# Designing a minibinder against a Holliday junction resolvase

The target is a Holliday junction resolvase from Gammaproteobacteria.

Target sequence: MPSELHELLCKKSARWLKKHGFPVSAPNVWGAGSRERVDAIGFRQQCAVLIEVKVSRSDFLSDKRKPERSCGGVGTYRFYVAPEGLLSVSEMPNKWGLIEWNGRSLSMRHGPQGNLWPAFKNASMNGWKEFANEPCETSERSLLYTIARKSLTI

Starting binder: DEEEDDRMLELGDRNPDAARIAANYFFDEFVAAAERGDPSLRRYKRLVKKFLRQSNVIQQDREAVMQYVDSQ

Predicted starting complex, target first:
Amino acid sequence: MPSELHELLCKKSARWLKKHGFPVSAPNVWGAGSRERVDAIGFRQQCAVLIEVKVSRSDFLSDKRKPERSCGGVGTYRFYVAPEGLLSVSEMPNKWGLIEWNGRSLSMRHGPQGNLWPAFKNASMNGWKEFANEPCETSERSLLYTIARKSLTI
Amino acid sequence: DEEEDDRMLELGDRNPDAARIAANYFFDEFVAAAERGDPSLRRYKRLVKKFLRQSNVIQQDREAVMQYVDSQ
């Protein structure tokens, strides 16, 4: 279902990423080399954060059944964004966080507790490695190119 | 080069978020240089420390970075 809420949360997630130190952030990005559209992604030079927005439990459960990509995925740090109460921390896949929408703002329910956001190669520091994923750099490059191209053609 | 470094430090002094991003960038470069024995290691170490001090990186992360950098 289209959800004005889903689209709202994609946009709010991109803004959340910019506020948290990822100046190249966008909602609804589709890369040529990516197998799927991402709901929001934020980049800095050597680190990306992926957001997947879920506004229904059925959509969330559907994702859990899909096999993993051979290249891994995009984003060193990965979060579900959902309305408060829709998802629980215990349901989060290994190394995924949860950001909740309370009707007014986004806040982290589950995730790293610092603000450094080290790149994957440096993520062994306390509190970060539990949430760090090895990214598919090829897929990230494709998404970054899409963002850059849209910025230049307009 | 030193002129670019000085310009970045001037920008970081006015913007703690930009300083945090720069600290992270030079921390990534420091780690790679240490693994490789790159002669730029001392430059990256200096820049990490300076940007970290200008930044809004929280104490826990700041201490972890400083411990690692000082141990290399």
């Amino acid at each position: 279902m289209p959800s004005e809420l889903h689209e709202l949360l994609c946009k709010k997630s991109a803004r959340w990423l910019k506020k948290h130190g990822f100046p190249v952030s966008a909602p609804n990005v589709w890369g040529a080399g990516s197998r799927e559209r991402v709901d929001a992604i934020g980049f800095r030079q050597q680190c990306a954060v992926l957001i997947e927005v879920k506004v229904s439990r059925s959509d969330f459960l559907s994702d859990k059944r899909k096999p993993e990509r051979s290249c891994g995925g995009v984003g060193t740090y990965r979060f579900y964004v959902a309305p408060e109460g829709l998802l629980s921390v215990s349901e989060m896949p290994n190394k995924w966080g949860l950001i909740e929408w309370n009707g007014r703002s986004l806040s982290m329910r589950h995730g790293p507790q610092g603000n450094l956001w080290p790149a994957f190669k440096n993520a062994s520091m306390n509190g970060w490695k539990e949430f760090a994923n090895e990214p598919c750099e090829t897929s990230e490059r494709s998404l970054l190119y899409t963002i850059a191209r849209k910025s230049l053609t307009i | 080069d030193e002129e670019e470094d000085d310009r970045m430090l001037e920008l970081g002094d006015r913007n703690p978020d930009a300083a945090r991003i720069a600290a992270n960038y030079f921390f990534d470069e420091f780690v790679a240089a240490a693994e490789r024995g790159d002669p730029s290691l001392r430059r990256y170490k200096r820049l990490v420390k300076k940007f970290l001090r200008q930044s809004n990186v929280i104490q826990q992360d700041r201490e972890a970075v400083m411990q690692y950098v000082d141990s290399q």

All structures and binding effects here are computed, not measured, and could be mistaken.

## The binder's second and fourth helices

Round 1 makes p.Arg20Ile/p.Tyr25Ile/p.Ile58Arg/p.Ala64Leu, and predicted affinity drops sharply. In the starting binder, Arg20 hydrogen-bonds to the backbone of target His20, while Tyr25, Ile58 and Ala64 rest against target Gln45, Gly114 and Met125, respectively. The variant cannot be placed reliably on the target, so its new contacts are unknown.

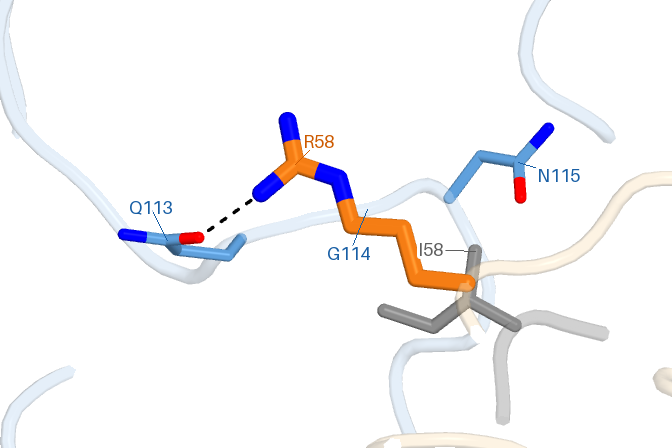
Binder p.Ile58Arg near target Gly114 and Asn115, with the old side chain gray, the new one orange and target residues blue. The close-ups each come from a single predicted structure, whose polar contacts are dashed; the text counts only contacts that most of the models share.

In round 2, the computed effect of p.Arg20Asn/p.Asp28Asn is detrimental. Binder Arg20 originally reaches target His20 and Asn115, and binder Asp28 lies against target Gln46. Shortening one and neutralizing both may remove useful polar interactions, but the new arrangement is too uncertain to tell.

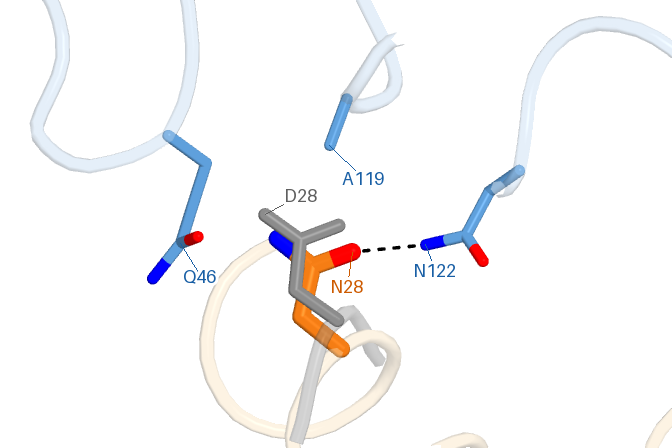
Binder p.Asp28Asn with target Gln46, Ala119 and Asn122.

Round 3's p.Asn24Trp/p.Tyr25Phe/p.Glu29Leu/p.Asp61Thr is predicted to be very harmful to binding. Binder Asn24 hydrogen-bonds to the backbone of target Leu116, and binder Asp61, on helix 4, bonds to that backbone and to target Asn115 and Trp128. No dependable complex emerges, perhaps because bulky tryptophan and short, neutral threonine cannot reproduce those bonds.

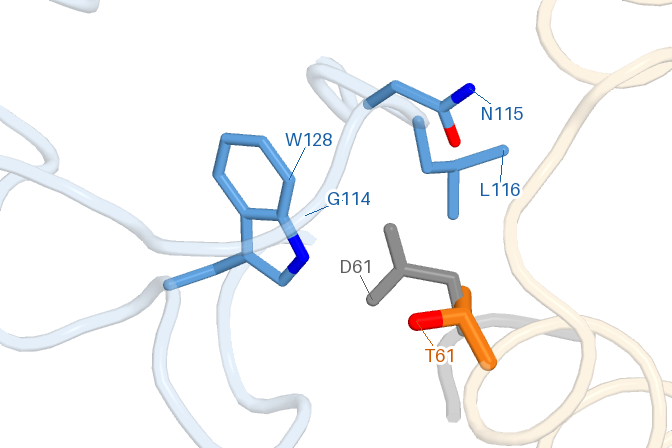
Binder p.Asp61Thr, overlaid on the earlier pose, with target Asn115, Leu116 and Trp128.

Under p.Arg20Gly/p.Phe27Asn/p.Val31Ala in round 4, modelled affinity falls steeply. Binder Phe27 had covered target Asn122 and Met125, with binder Val31 also against Asn122. All three replacements are smaller, and glycine favors helices poorly, which could explain why the binder finds no clear position.

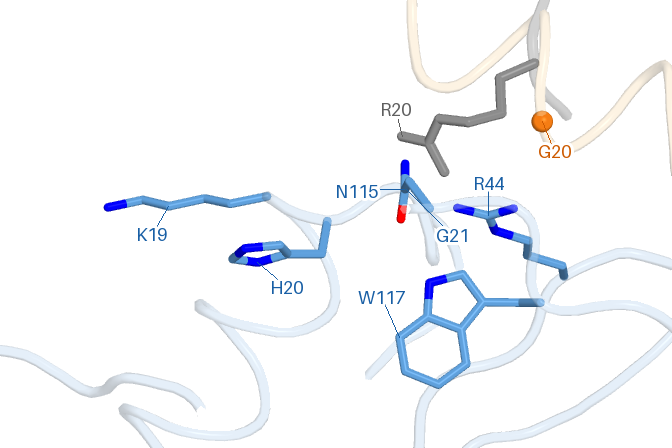
Binder p.Arg20Gly with target His20, Arg44 and Asn115.

The predicted effect of p.Ile58Thr/p.Val65Arg in round 5 is strongly unfavorable. Binder Ile58, in the loop before helix 4, sits against target Gly114, and binder Val65 against target Leu116. A long, charged arginine seems a poor neighbor for that leucine, though the variant's placement is too doubtful to check.

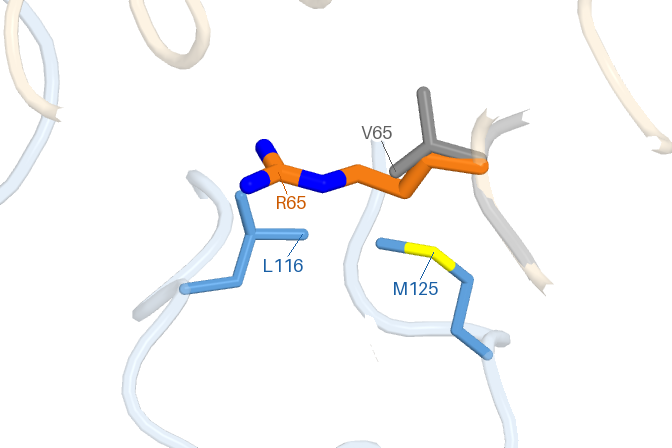
Binder p.Val65Arg, superimposed on the earlier pose, with target Leu116 and Met125.

Round 6 brings p.Asn24Asp/p.Phe27Gln/p.Glu35Gln/p.Asp61Leu, which is expected to damage binding badly. It removes the binder's Phe27 ring, the charge pairing binder Glu35 with target Lys121, and the hydrogen-bonding side chain of binder Asp61. Any of these might matter, and there is no trustworthy model to distinguish them. The starting binder remains the best design so far.

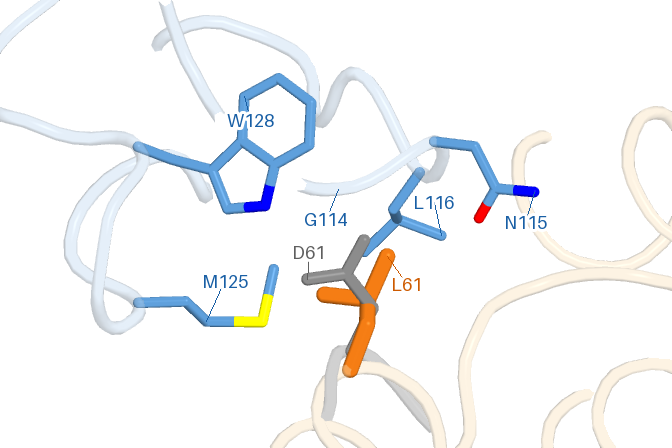
Binder p.Asp61Leu, overlaid on the earlier pose, with target Asn115, Leu116 and Trp128.

## Around the target's Leu116 and Asn126

With p.Asn24Gln/p.Ile58Asn in round 7, predicted affinity rises sharply. Binder Gln24 keeps the packing and backbone hydrogen bond with target Leu116, though it leaves target Arg44. Binder Asn58 gives up contact with target Gly114 but retains its own backbone's bond to target Asn115, and binder Phe27 now also reaches Leu116.

Glutamine offers the same amide as asparagine on a longer arm, which may let helix 2 settle more comfortably, although the gain could come from either mutation. Both are carried forward.

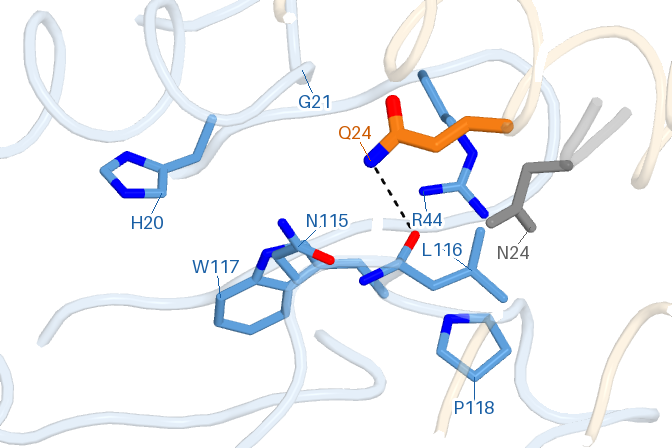
Binder p.Asn24Gln with target Arg44, Asn115 and Leu116.

In round 8, the modelled effect of p.Val31Lys/p.Val57Asn/p.Tyr68Thr is severely detrimental. Binder Val31 had leaned on target Asn122, while binder Val57 and Tyr68 only grazed the target. The variant has no convincing docked position. Repulsion between the new lysine and nearby target Lys121 is one possible cause.

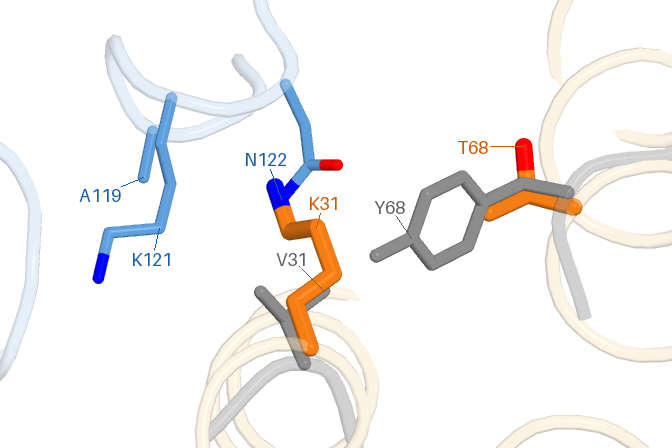
Binder p.Val31Lys/p.Tyr68Thr, laid over the earlier pose, with target Lys121 and Asn122.

Round 9's p.Leu41Ala/p.Gln60Ser is predicted to weaken binding. Binder Gln60 hydrogen-bonds to the backbone of target Asn126, whereas the shorter serine merely brushes that residue. Binder Phe27 also loses target Leu116, despite new contacts elsewhere on helix 2. Position 41, on binder helix 3, has no lasting target contact either way, so any effect there is probably indirect.

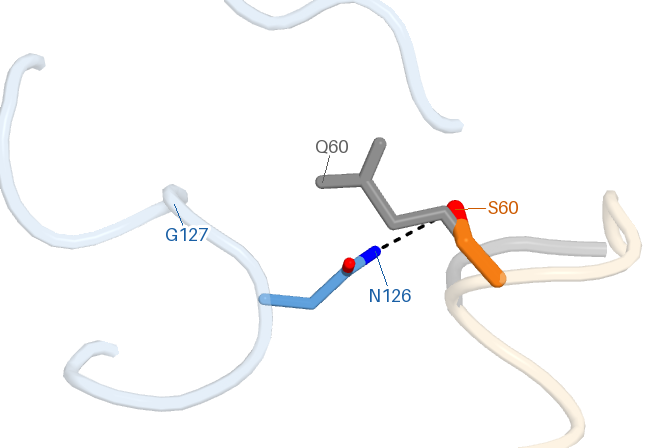
Binder p.Gln60Ser with target Asn126 and Gly127.

## The face of helix 2

Under p.Glu4Arg/p.Arg20Gln/p.Val31Leu/p.Glu35Asp in round 10, computed affinity goes down a long way. Some local changes look attractive: binder Gln20 bonds to the backbone of target Asn115, binder Leu31 adds contact with target Gln46 and Lys121, and binder Asp35 keeps the salt bridge to Lys121. However, binder Arg4 lacks the glutamate's bond to target Gln45, and binder Asn58 and Asp61 lose their bonds to Asn115. Those losses may outweigh the extra packing.

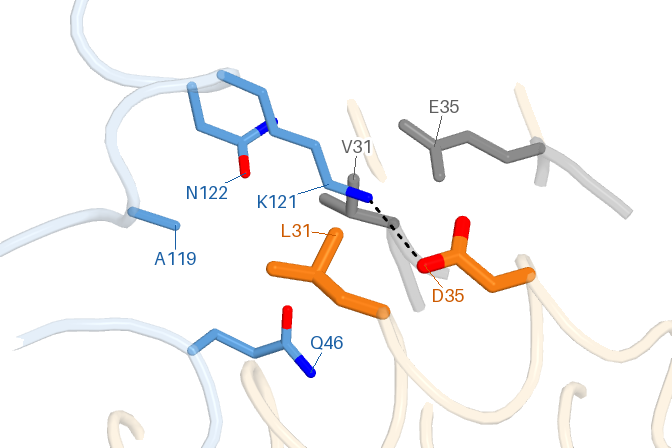
Binder p.Val31Leu/p.Glu35Asp with target Gln46, Lys121 and Asn122.

The effect of p.Arg20His/p.Asp28Ser/p.Val31Trp/p.Glu35Gln in round 11 is predicted to be strongly negative. The binder shifts, and its new His20 bonds to target Arg44 and the Leu116 backbone. The salt bridges from binder Asp28 to target Arg44 and from binder Glu35 to target Lys121 disappear, although binder Ser28 hydrogen-bonds to that lysine. Binder Trp31 makes little contact for its size, and binder Gln24 and Phe27 no longer pack against target Leu116.

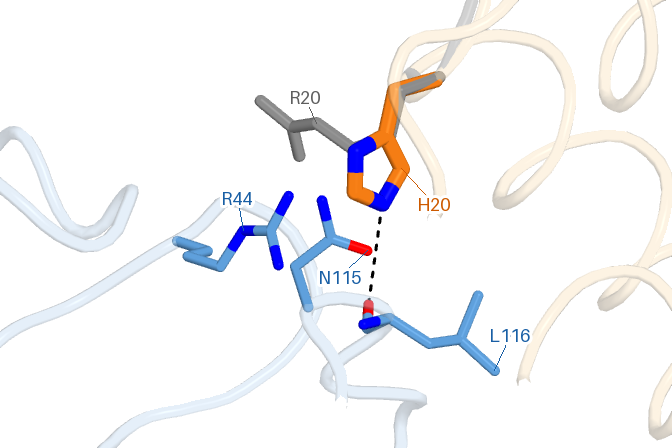
Binder p.Arg20His with target Arg44, Asn115 and Leu116, the old binder overlaid on the new pose.

In round 12, p.Arg20Asn/p.Gln24Leu/p.Glu35Gln/p.Asn58Thr is expected to reduce binding greatly. Binder Leu24 still fits against target Leu116, but its side chain cannot form the glutamine's hydrogen bond. Binder Gln35 likewise touches target Lys121 without a salt bridge, and binder Asn20 hardly reaches target Asn115. Binder Thr58 preserves the backbone bond. The pattern suggests that packing is a poor substitute for these polar pairings.

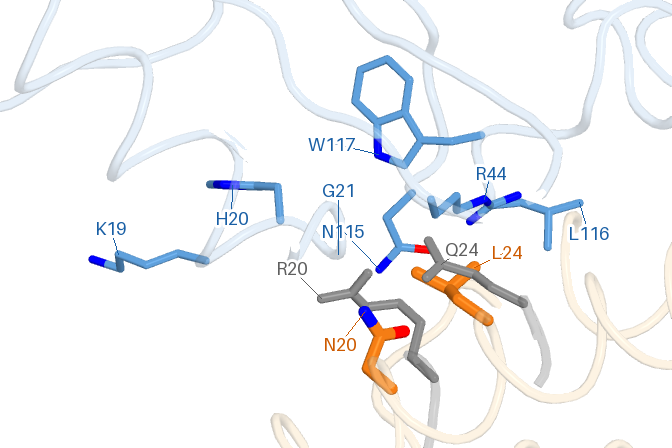
Binder p.Gln24Leu/p.Arg20Asn with target Arg44, Asn115 and Leu116.

## The target's Gln45, Gln46 and Met125

With p.Glu4Asp/p.Tyr25Phe/p.Val57Ile/p.Gln60Leu in round 13, predicted affinity declines. Binder Phe25 stays against target Gln45 and adds a bond through its own backbone, while binder Ile57 packs against target Asn115 and Leu116. But binder Asp4 loses the hydrogen bond to Gln45, and binder Leu60 touches target Asn126 without bonding to it. As in round 9, losing the amide at position 60 accompanies a setback, though binder Phe27 and Val31 also leave target Asn122.

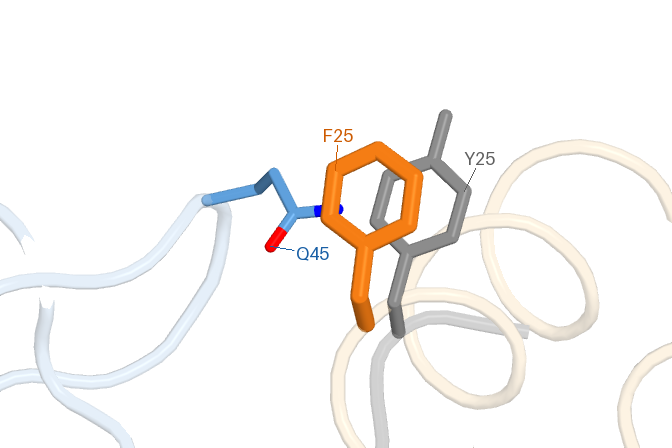
Binder p.Tyr25Phe with target Gln45.

Round 14 introduces p.Glu29Gln/p.Ala32Leu/p.Asn56Asp/p.Val65Ala, and the computed effect on binding is favorable. Two binder positions without steady target contact now engage: Gln29 hydrogen-bonds to target Gln45, and Leu32 rests on target Gln46. Binder Asp56 keeps its backbone bond to target Asn115, while binder Ala65 only skims target Leu116 and Met125.

Binder Gln24 also gains contacts with target His20, Arg44 and Asn115. The wider grip of helix 2 plausibly offsets packing lost at binder Ile21, Phe27 and Val31. All four mutations join the best design so far.

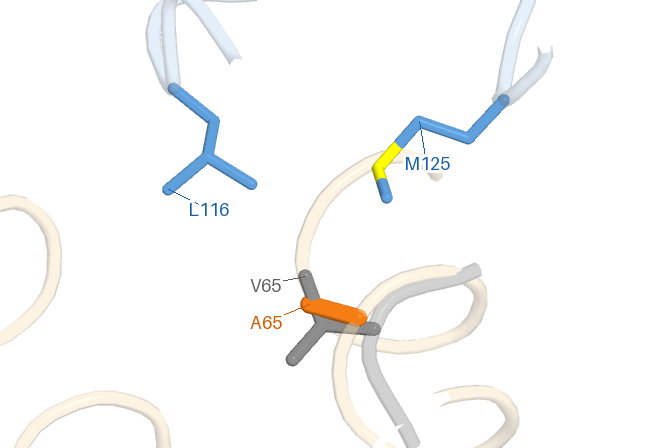
Binder p.Val65Ala with target Leu116 and Met125.

In round 15, p.Met8Tyr/p.Ala34Ile/p.Val48Thr is predicted to benefit binding. Binder Tyr8, on helix 1, just brushes target Pro23, binder positions 34 and 48 remain without steady contact, and binder Gln24 loses its bond to target Asn115. The contacts do not explain the gain. These three mutations are kept too.

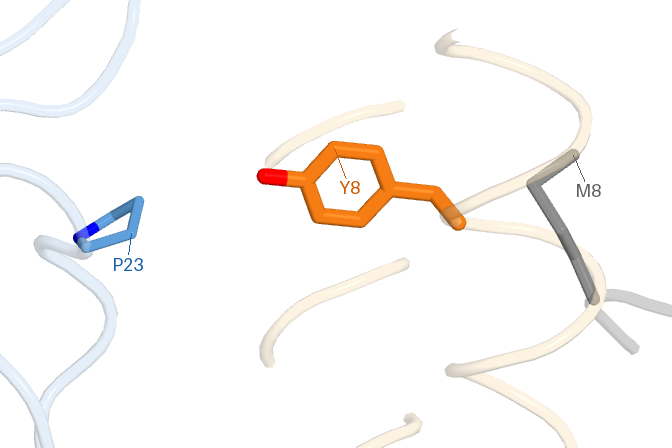
Binder p.Met8Tyr with target Pro23, the old binder superimposed on the new pose.

## The binder's loop and the helices beside it

Under p.Arg20Gly/p.Phe27Ala/p.Asp28Glu/p.Asp56Glu in round 16, modelled affinity plunges. The binder gives up Arg20, which lay against target Asn115, and the Phe27 ring over target Asn122 and Met125. Both acids keep their charge, but extra length might disturb the pairing of binder position 28 with target Arg44. The complex is too uncertain to show what happens.

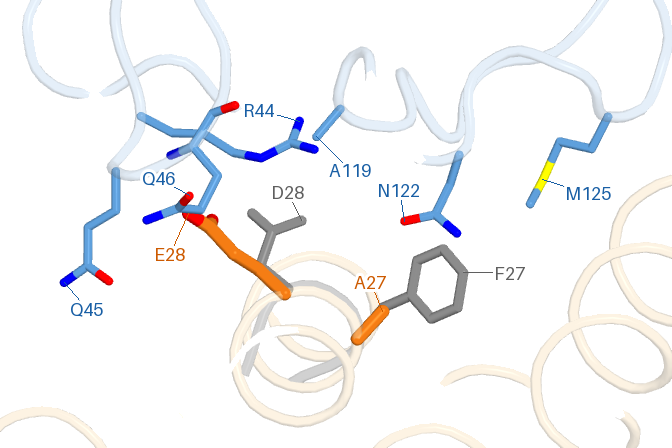
Binder p.Asp28Glu/p.Phe27Ala, overlaid on the earlier pose, with target Arg44, Gln46, Asn122 and Met125.

The predicted effect of p.Glu35Gln/p.Val57Leu/p.Ala64Asn in round 17 is unfavorable. Binder Leu57 packs more fully against target Asn115 and Leu116, and binder Asn64 still meets target Met125. However, neutral binder Gln35 loses the salt bridge to target Lys121, and binder Asn58 and Asp61 lose hydrogen bonds to target Asn126. Once more, added packing seems not to repay lost polar contacts.

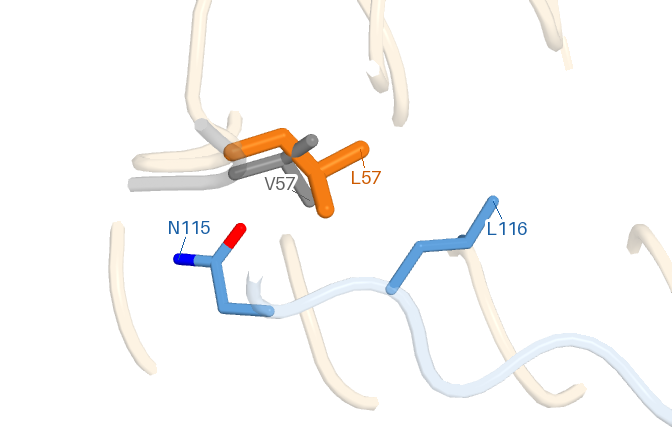
Binder p.Val57Leu with target Asn115 and Leu116.

Round 18's p.Asn58Gln/p.Asp61Ile is expected to be highly detrimental to binding. In the best design so far, binder Asn58 and Asp61 both touch target Gly114 and bond to target Asn126, with Asp61 also bonding to target Trp128 and the Asn115 and Leu116 backbone. Isoleucine's side chain can make none of those bonds, a likely reason that no reliable complex forms.

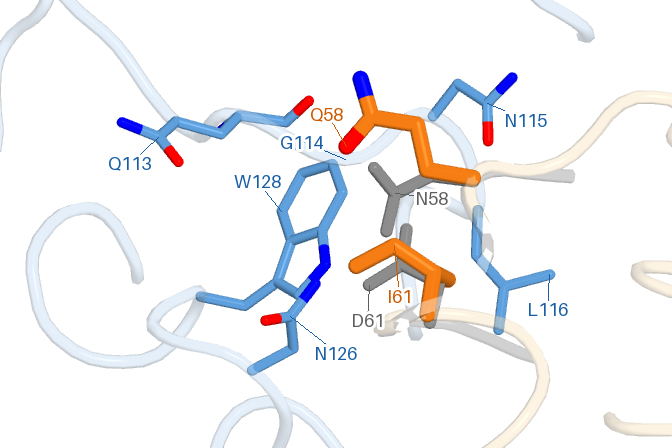
Binder p.Asp61Ile/p.Asn58Gln, laid over the earlier pose, with target Asn115, Leu116, Asn126 and Trp128.

## What this target wants from a binder

The overall best design comes from round 15 and includes the mutations from rounds 7 and 14. It is predicted to bind far better than the starting binder, with a confidently modelled interface.

Final binder: DEEEDDRYLELGDRNPDAARIAAQYFFDQFVLAIERGDPSLRRYKRLTKKFLRQSDVNQQDREAAMQYVDSQ

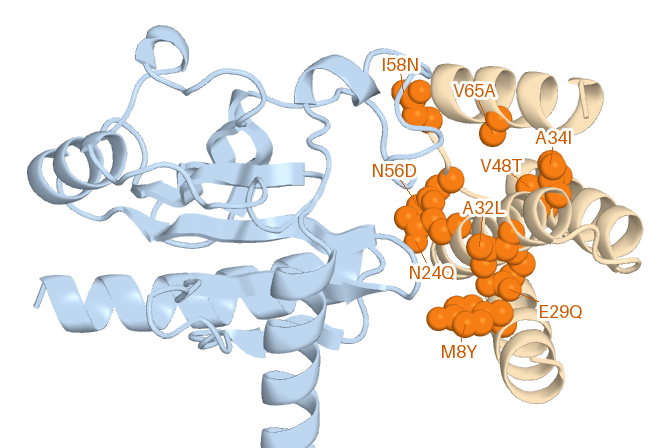
The final complex, with the target pale blue, the binder pale orange and side chains that differ from the start as orange spheres.

Every round changes several residues, so individual preferences are inferences. The predictions favor a binder that hydrogen-bonds to the target loop around Asn115 and Leu116. On the binder, that means glutamine at 24, aspartate at 61 and backbone bonds from 56 and 58, with the Asn58 side chain reaching target Asn126. Glutamine at binder position 60 also appears worth keeping.

Along binder helix 2, the predictions favor acids at 28 and 35 opposite target Arg44 and Lys121, Arg20 against target Asn115, and Gln29 and Leu32 against target Gln45 and Gln46. Target Met125 is covered by the binder's aromatic Phe27 and small Ala64.

They disfavor exchanging hydrogen-bonding side chains for hydrophobic ones at binder positions 24, 60 and 61, neutralizing the acids at 28 and 35, shrinking Arg20 or Phe27, and placing a positive charge at 31 or 65. Extra packing looks most useful when it leaves the polar network intact.